# Antibody Fv variants against a cyanobacterial NUDIX domain-containing protein

Target, a NUDIX domain-containing protein from Cyanobacteriota: MNYPVSERVGAFIIRKNVKSLYELLLFEHPDCEESPIQIPGGGIESGESIEAALNREIHEESGLTNLKIIRKLGIADICWLDTKITNRRHCFLLEASFITRDRWEHIVHGDGIDAGFRFSYFWHRPAIDFTLPDEFRVFMTPHHIPELYNSVS

Starting Fv, numbered sequentially along each chain: VH: EVQLVQSGAEVKKPGESLKISCKGSGYVFRPYGIGWVRQMPGKGLEWMGDINIAYDKATYSEKFKVQVTISADKSISTAYLQWSSLKASDTAMYYCARLQVYLPYYFETYMNYWGQGTLVTVSS VL: DIVMTQTPLSLSVTPGQPASISCRSSQSLVDPYGNQRLHWYLQKPGQSPQLLIYKGSNRFSGVPDRFSGSGSGTDFTLKISRVEAEDVGVYYCSQTVDFPYTFGQGTKVEIK

Co-folded model of the target and the binder:
């Protein structure tokens, strides 16, 4: 049987640091210590374009606005065996080099299930990419995001 | 310090109702789940079901689906296991446990902290 | 339902010696992320279960490094490198890949 599809977005947000090396924006859940480190993202609402959902989720979950989309990275489908749902995630690479904060906390806005959760953001180079869930980890390669793996570009 | 404190032991007769509680403390309650595990006398562990607190959604083992209700009250960080009509075969130890469950992003389900258990004895 | 089979069901160990417990599942425990959805619990006499190992090989906070988990797919092993008196109890493996979640029958570990 084909499972119902939940259409979702994922935001790979990068910046150049003071050494001109790219870093990826990641978040953790201070109130849920064993949860995996993740990237911003979430569900696409009825009648909403993919890019509108991407910008809305970035703003709701991180407070960031006005990020430049560099390119689409691809689509990751993950089927949940216990819930019988396919998560279809449209993933994008975005530029945020104008952001100089190294760490901040954000209370998630909106009316989604994660509204009111506290997310703690930080920047990281990809030395430990195996800490991300697989639907994000598939894009953590020099092929998909060479910016993160090149010392000089 | 994460703690789950369950309500005290119960002695009941067949046909009576019962609601036992599991109160979490030392952590933010909403982003987690609470699972319920039965241990019949001299037996192993059985998963009965769980509740995702943020989602306010319970999931049940088919074996227990019509026999019990799992619920939670977020305002007091408490989950409940409830029977409308107990049977003698419900005599068991009942544990609650905190689940590492994170929605809407992922299901990661393991029981990292456990309550002390509630002994329920149902006899005529 | 995914059947979890533990061997042995009972184990007597001389203090300071290693112990090994096998858990075999009737289906693969690999989730969509490639994680092994296999967990190990210890229930000491008169106590609640406690988590030892999650997702195949990850040691939970505060668990001594003499405990290790290994295996993949359908075959998993819990090892205790040097058994101590405080390690007695019943060890359970558990799967969380599909509903209903299930436990092995338990392995009782005793000191000789």
């Amino acid at each position: 049987m084909n499972y119902p599809v939940s259409e979702r977005v994922g935001a790979f947000i990068i910046r150049k640091n003071v050494k001109s090396l790219y870093e990826l924006l990641l978040f953790e859940h201070p109130d849920c210590e064993e949860s995996p480190i993740q990237i911003p993202g979430g569900g696409i609402e009825s009648g909403e374009s993919i890019e509108a959902a991407l910008n809305r989720e970035i703003h709701e979950e991180s407070g960031l606005t006005n990020l430049k989309i560099i390119r689409k990275l691809g689509i990751a489908d993950i089927c949940w065996l216990d819930t019988k749902i396919t998560n279809r995630r449209h993933c994008f690479l975005l530029e945020a080099s104008f952001i100089t904060r190294d760490r901040w906390e954000h209370i998630v806005h909106g009316d989604g299930i994660d509204a009111g959760f506290r997310f703690s953001y930080f920047w990281h180079r990809p030395a430990i990419d195996f800490t991300l869930p697989d639907e994000f980890r598939v894009f953590m390669t020099p092929h998909h995001i060479p910016e993160l793996y090149n010392s000089v570009s | 310090e994460v703690q789950l404190v369950q309500s005290g032991a119960e002695v009941k007769k067949p046909g009576e109702s019962l609601k036992i509680s599991c109160k979490g403390s030392g952590y933010v309650f909403r982003p987690y789940g609470i699972g319920w595990v039965r241990q019949m006398p001299g037996k192993g562990l059985e998963w009965m079901g769980d509740i995702n607190i943020a989602y306010d959604k319970a999931t049940y083992s088919e074996k227990f689906k019509v026999q019990v209700t799992i619920s939670a009250d977020k305002s007091i960080s408490t989950a409940y296991l409830q029977w409308s009509s107990l049977k003698a075969s419900d005599t068991a130890m009942y544990y609650c446990a905190r689940l590492q469950v994170y929605l809407p992003y992922y299901f990661e389900t393991y029981m990292n902290y456990w309550g002390q258990g509630t002994l329920v004895t149902v006899s005529s | 339902d995914i059947v979890m089979t533990q061997t042995p069901l009972s184990l007597s160990v001389t203090p300071g010696q290693p112990a090994s417990i096998s858990c075999r599942s009737s289906q693969s425990l690999v989730d969509p992320y490639g994680n092994q959805r296999l967990h190990w619990y210890l229930q000491k006499p008169g106590q609640s279960p406690q988590l030892l190992i999650y997702k195949g090989s990850n040691r939970f906070s505060g668990v001594p490094d003499r405990f290790s988990g290994s295996g993949s797919g359908t075959d998993f092993t819990l090892k205790i490198s040097r058994v101590e008196a405080e390690d007695v109890g019943v060890y359970y493996c558990s799967q969380t890949v599909d509903f209903p979640y299930t436990f092995g029958q338990g392995t009782k570990v005793e000191i000789k």

All structures and binding outcomes were computed, and none was checked by experiment.

## CDR-L1 and the surface around target Trp80

The first candidate, light-chain Y33L, scored above the starting design and was carried forward. The tyrosine had rested against target Trp80, Pro133, Asp134 and Glu135, hydrogen bonding to the last. Leucine lost Glu135 but kept the others, while heavy-chain Pro31 and Tyr102 gained contacts with target His29 and Ser35, respectively. A compact hydrophobic side chain apparently served this patch well enough to do without the hydrogen bond.

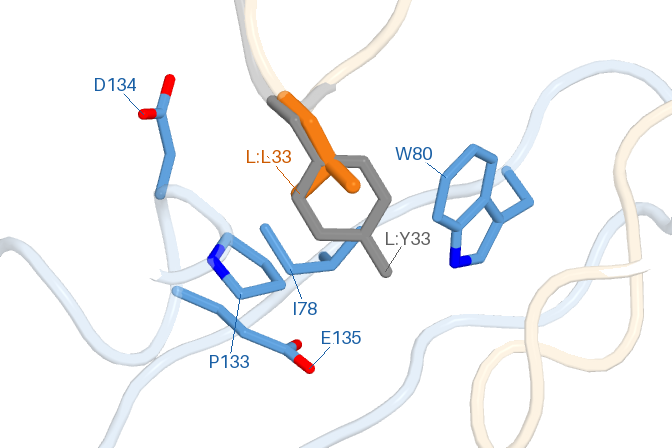
Light-chain Y33L beside target Trp80, Pro133, Asp134 and Glu135, with the old side chain gray, the new one orange and target residues blue. These views use one predicted model apiece and draw its polar contacts as dashes; the text follows the consensus of the predictions, so the two can differ.

Light-chain P32F was predicted to bind far more weakly than the best design so far. Proline had lain against the target's strand residues Ile78 and Trp80. The phenylalanine candidate could not be placed reliably, so excess bulk or a changed loop shape remained only possible explanations.

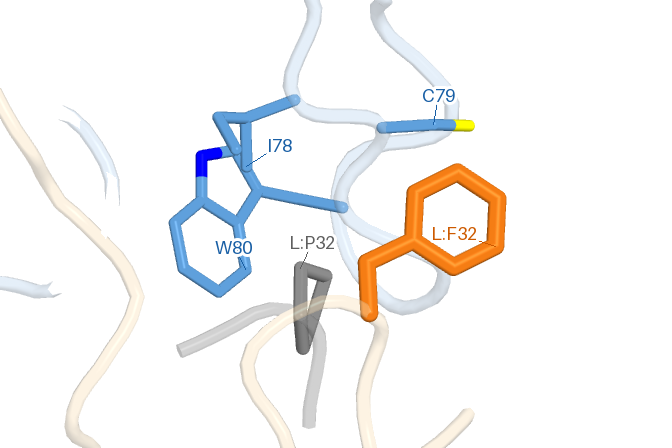
Light-chain P32F with target Ile78, Cys79 and Trp80.

## The target loop from His29 to Pro36

Heavy-chain P31M ranked worse. Methionine kept proline's contacts with target Cys32 and Phe117 but exchanged His29 for Asp31, and heavy-chain Tyr102 lost target Ser35. A small, rigid ring may have fitted between these target loops better than a long, flexible chain.

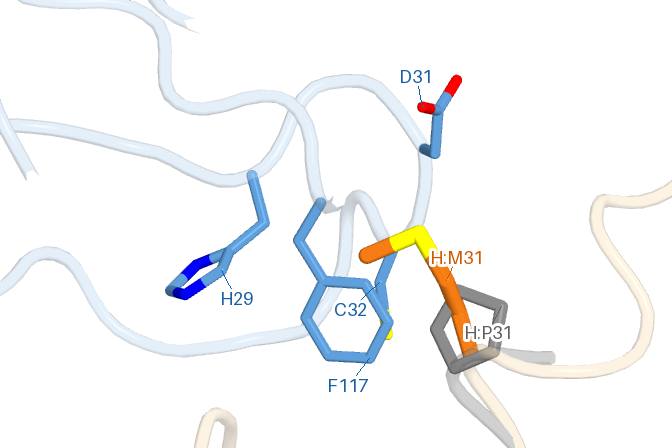
Heavy-chain P31M among target His29, Asp31, Cys32 and Phe117.

The calculation favored heavy-chain Q100V, which joined the best design so far. Both side chains touched target Glu34, but with valine present that glutamate gained a salt bridge to heavy-chain Arg98. Heavy-chain Tyr32 also packed against it and hydrogen bonded to it, releasing the backbone of target Glu33. The smaller valine probably left room for these neighbors to engage the carboxylate.

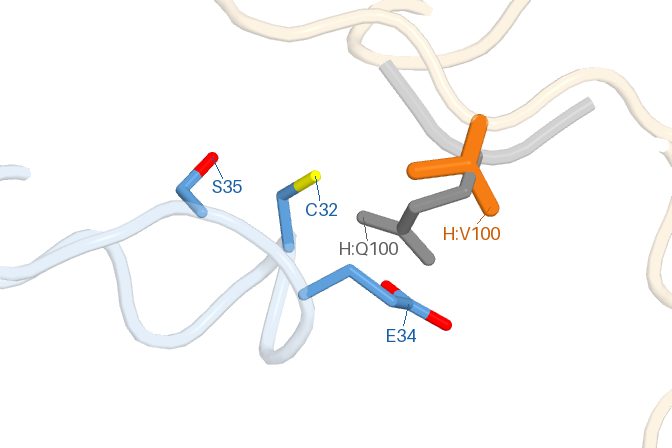
Heavy-chain Q100V near target Cys32, Glu34 and Ser35.

## CDR-L3, CDR-L1 and CDR-H1

Light-chain Y101S left the ranking essentially unchanged and was not kept. Serine lost the tyrosine's hydrogen bond to target Asp82 and made no lasting contact, suggesting that the bond was dispensable. Elsewhere, heavy-chain Tyr105 gained target Asn87, and heavy-chain Phe107 lost target Thr83.

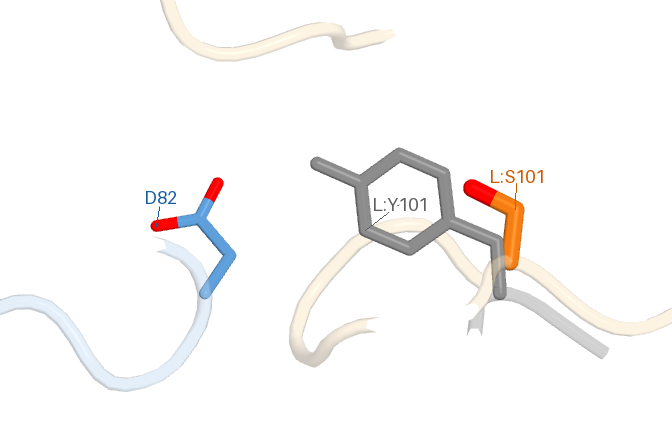
Light-chain Y101S with target Asp82.

Light-chain D98M was expected neither to help nor to hurt, so aspartate stayed. Methionine preserved the contact with target Leu81 but not the salt bridge to target Lys84, and heavy-chain Phe107 again parted from target Thr83. The charge pair seemed to add little net benefit.

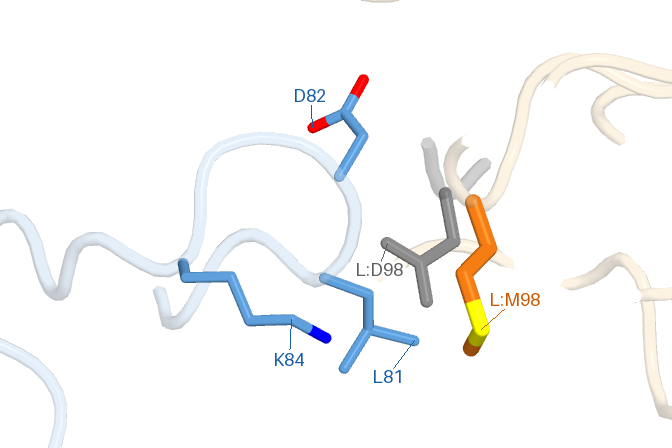
Light-chain D98M beside target Leu81, Asp82 and Lys84.

A candidate combining heavy-chain P31V with light-chain D31L/L33N scored below the best design so far. Valine retained proline's contacts and added target Asp31. Both original light-chain residues had lain against target Trp80, whereas the new leucine only grazed target Leu81, and the asparagine only brushed Trp80 and Asp134. Light-chain Arg37 gained a salt bridge to target Asp82, but heavy-chain Leu103 lost its hold on target Gln38 and Phe117. Poorer coverage of the tryptophan was a plausible cause, although no mutation was isolated.

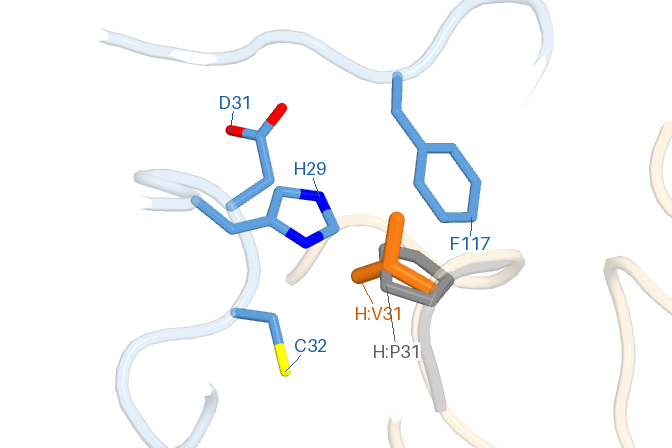
Heavy-chain P31V with target His29, Asp31, Cys32 and Phe117.

## CDR-H3 and its neighboring loops

Heavy-chain Y105L ranked about level with the best design so far and was set aside. Tyrosine had contacted target Gln38 and Gly41 and hydrogen bonded to the glycine's backbone. Leucine merely skimmed target Asn87, Arg89 and Glu135. The contacts did not explain why this loss was tolerated.

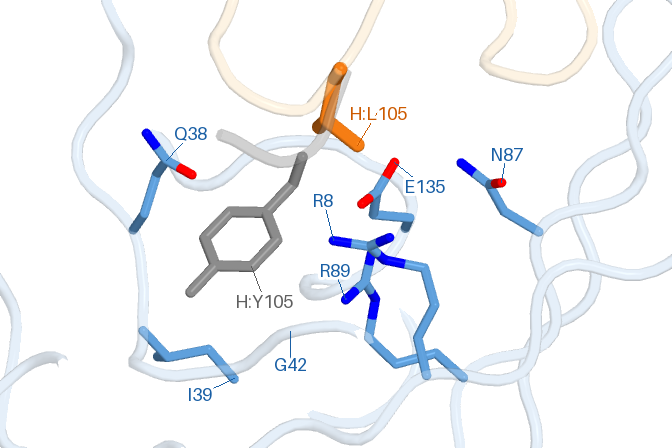
Heavy-chain Y105L among target Gln38, Asn87, Arg89 and Glu135.

The calculation was indifferent to heavy-chain P104L, and proline was retained. Leucine turned glancing contacts with target Asp114 and Phe119 into firmer packing, but the backbone of heavy-chain Leu103 lost its hydrogen bond to target Gln38. The gain and loss may have cancelled.

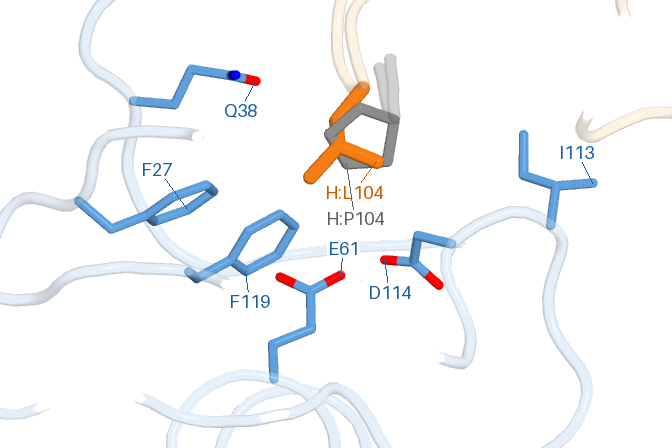
Heavy-chain P104L near target Gln38, Asp114 and Phe119.

Heavy-chain N52I/Y55N/F107Y was predicted to bind more tightly and became the best design so far. The mutations converged on target Ile113. Isoleucine lightly touched it from a position that had lacked a stable contact, asparagine maintained the packing at position 55, and the ring at position 107 moved to it from target Thr83. Heavy-chain Leu103 also reached this isoleucine, and heavy-chain Tyr102 gained a hydrogen bond to the backbone of target Glu34. Enclosing a hydrophobic loop residue may have helped, but no single mutation could be credited.

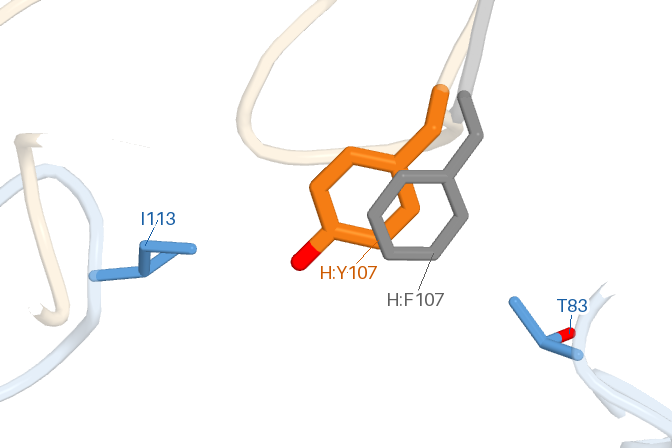
Heavy-chain F107Y with target Thr83 and Ile113.

Heavy-chain Y105R together with light-chain T96K/V97E scored about the same and was not adopted. Arginine replaced the tyrosine's hydrogen bonds to the backbone of target Ile39, Pro40 and Gly41 with a salt bridge to target Glu135. In the light chain, lysine stayed at the margin of target Asp82, while glutamate exchanged valine's backbone hydrogen bond to that residue for contact with target Leu81. These exchanges may have balanced out.

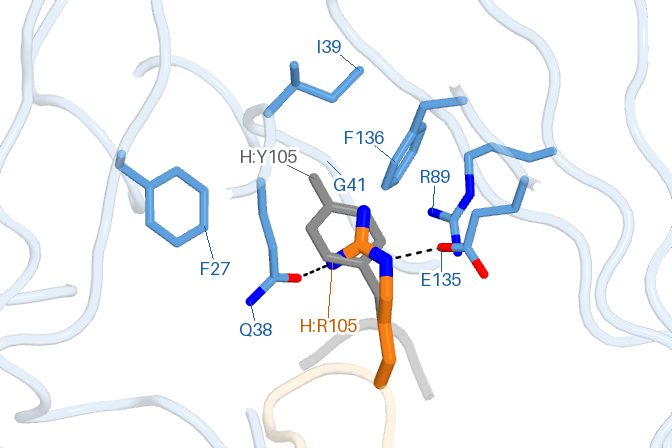
Heavy-chain Y105R among target Ile39, Gly41, Glu135 and Phe136.

Heavy-chain V100N was expected to hurt. Asparagine still touched target Glu34, but heavy-chain Asn112 lost its hydrogen bond to that glutamate. Since valine outranked both glutamine and asparagine, an amide here probably disturbed the polar partners around the carboxylate.

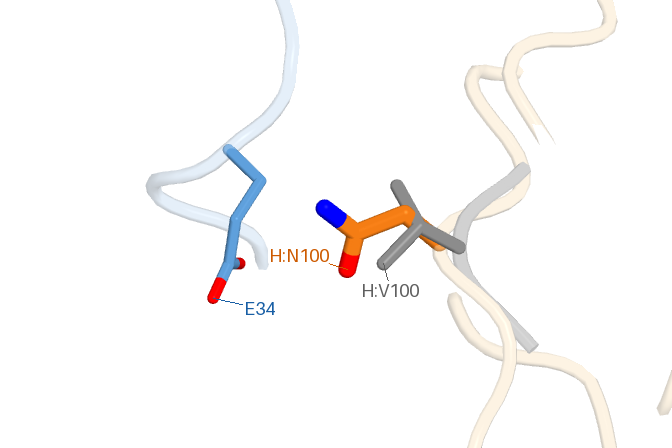
Heavy-chain V100N beside target Glu34.

Heavy-chain Y105F made no appreciable difference to the ranking, and tyrosine stayed. Lacking the hydroxyl, the ring lost its hydrogen bonds to the target backbone and kept only its contact with target Phe136. Heavy-chain Tyr102 also lost its bond to the backbone of target Glu34. As with leucine and arginine, the result implied that the tyrosine mattered less than its contacts suggested.

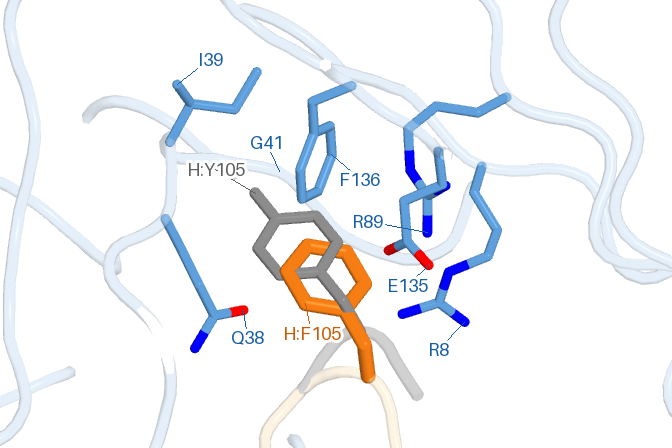
Heavy-chain Y105F with target Gln38, Ile39, Gly41 and Phe136.

The calculation disfavored heavy-chain N112R. Arginine replaced a hydrogen bond to target Glu34 with packing and a salt bridge, while heavy-chain Pro104 lost target Asp114. Heavy-chain Arg98 already paired with the glutamate, so another large cation may have crowded the base of CDR-H3.

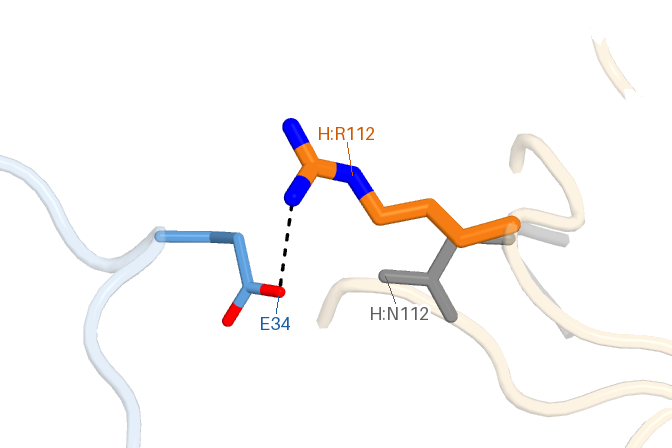
Heavy-chain N112R next to target Glu34.

Heavy-chain P104E with light-chain D31E/Y101D ranked on a par with the best design so far and was not carried forward. The heavy-chain glutamate traded contact with target Asp114 for salt bridges to target Arg8 and Arg89. The light chain loosened its contact with target Trp80 and lost the position 101 bond to target Asp82, and heavy-chain Tyr102 left target Glu34 and Ser35. These losses possibly offset the new charge pairs.

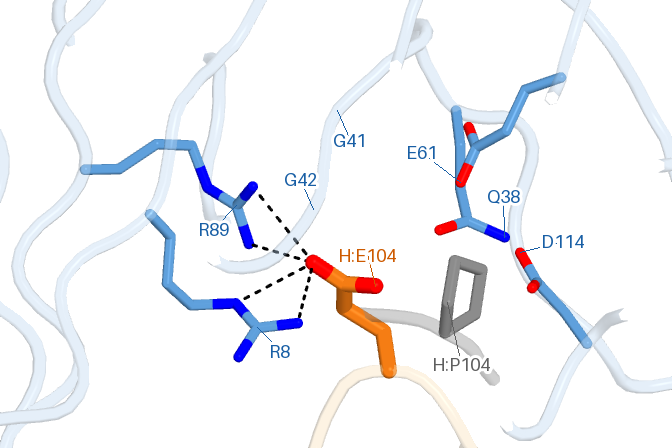
Heavy-chain P104E among target Arg8, Arg89 and Asp114.

Weaker binding was predicted for heavy-chain V28K/P31I with light-chain D98E. Lysine added a salt bridge to target Asp31, which valine had only packed against, but lay near the like charge of target Arg118. Isoleucine added target Asp31 to proline's contacts, and the light-chain glutamate lost the salt bridge to target Lys84. Repulsion or the loss of proline could have been responsible, but their effects were not separable.

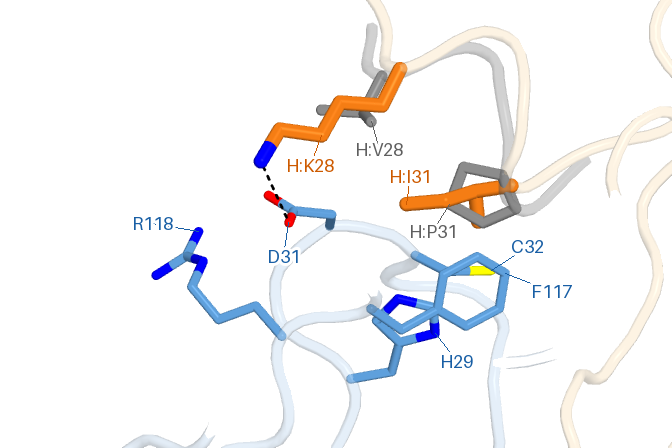
Heavy-chain V28K/P31I with target His29, Asp31, Cys32, Phe117 and Arg118.

## The interface as a whole

The best design overall carried heavy-chain N52I/Y55N/Q100V/F107Y and light-chain Y33L. It ranked far better than the starting design, and its interface was predicted with confidence.

Its sequence: VH: EVQLVQSGAEVKKPGESLKISCKGSGYVFRPYGIGWVRQMPGKGLEWMGDIIIANDKATYSEKFKVQVTISADKSISTAYLQWSSLKASDTAMYYCARLVVYLPYYYETYMNYWGQGTLVTVSS VL: DIVMTQTPLSLSVTPGQPASISCRSSQSLVDPLGNQRLHWYLQKPGQSPQLLIYKGSNRFSGVPDRFSGSGSGTDFTLKISRVEAEDVGVYYCSQTVDFPYTFGQGTKVEIK

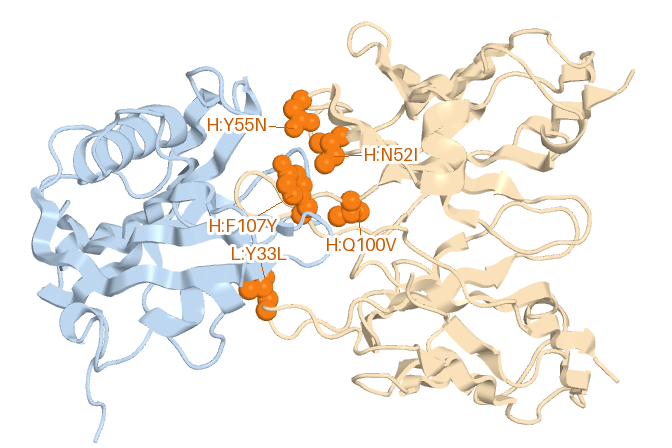
The final complex, with the target pale blue, the binder pale orange and side chains that differ from the start as orange spheres.

The predictions favored a binder that engaged three patches. At target Glu34, they preferred a small, nonpolar heavy-chain Val100, with heavy-chain Tyr32, Arg98 and Asn112 supplying polar contacts and a compact heavy-chain Pro31 nearby. At target Ile78 and Trp80, they preferred light-chain Pro32 and the aliphatic Leu33. At target Ile113, they favored heavy-chain Ile52, Asn55 and Tyr107 as a set.

Heavy-chain positions 104 and 105 and light-chain positions 98 and 101 tolerated substitution, and an added salt bridge was no guarantee of a better rank. The predictions argued against an amide at heavy-chain 100, arginine at heavy-chain 112, replacement of heavy-chain Pro31 and, most strongly, a bulky phenylalanine at light-chain 32.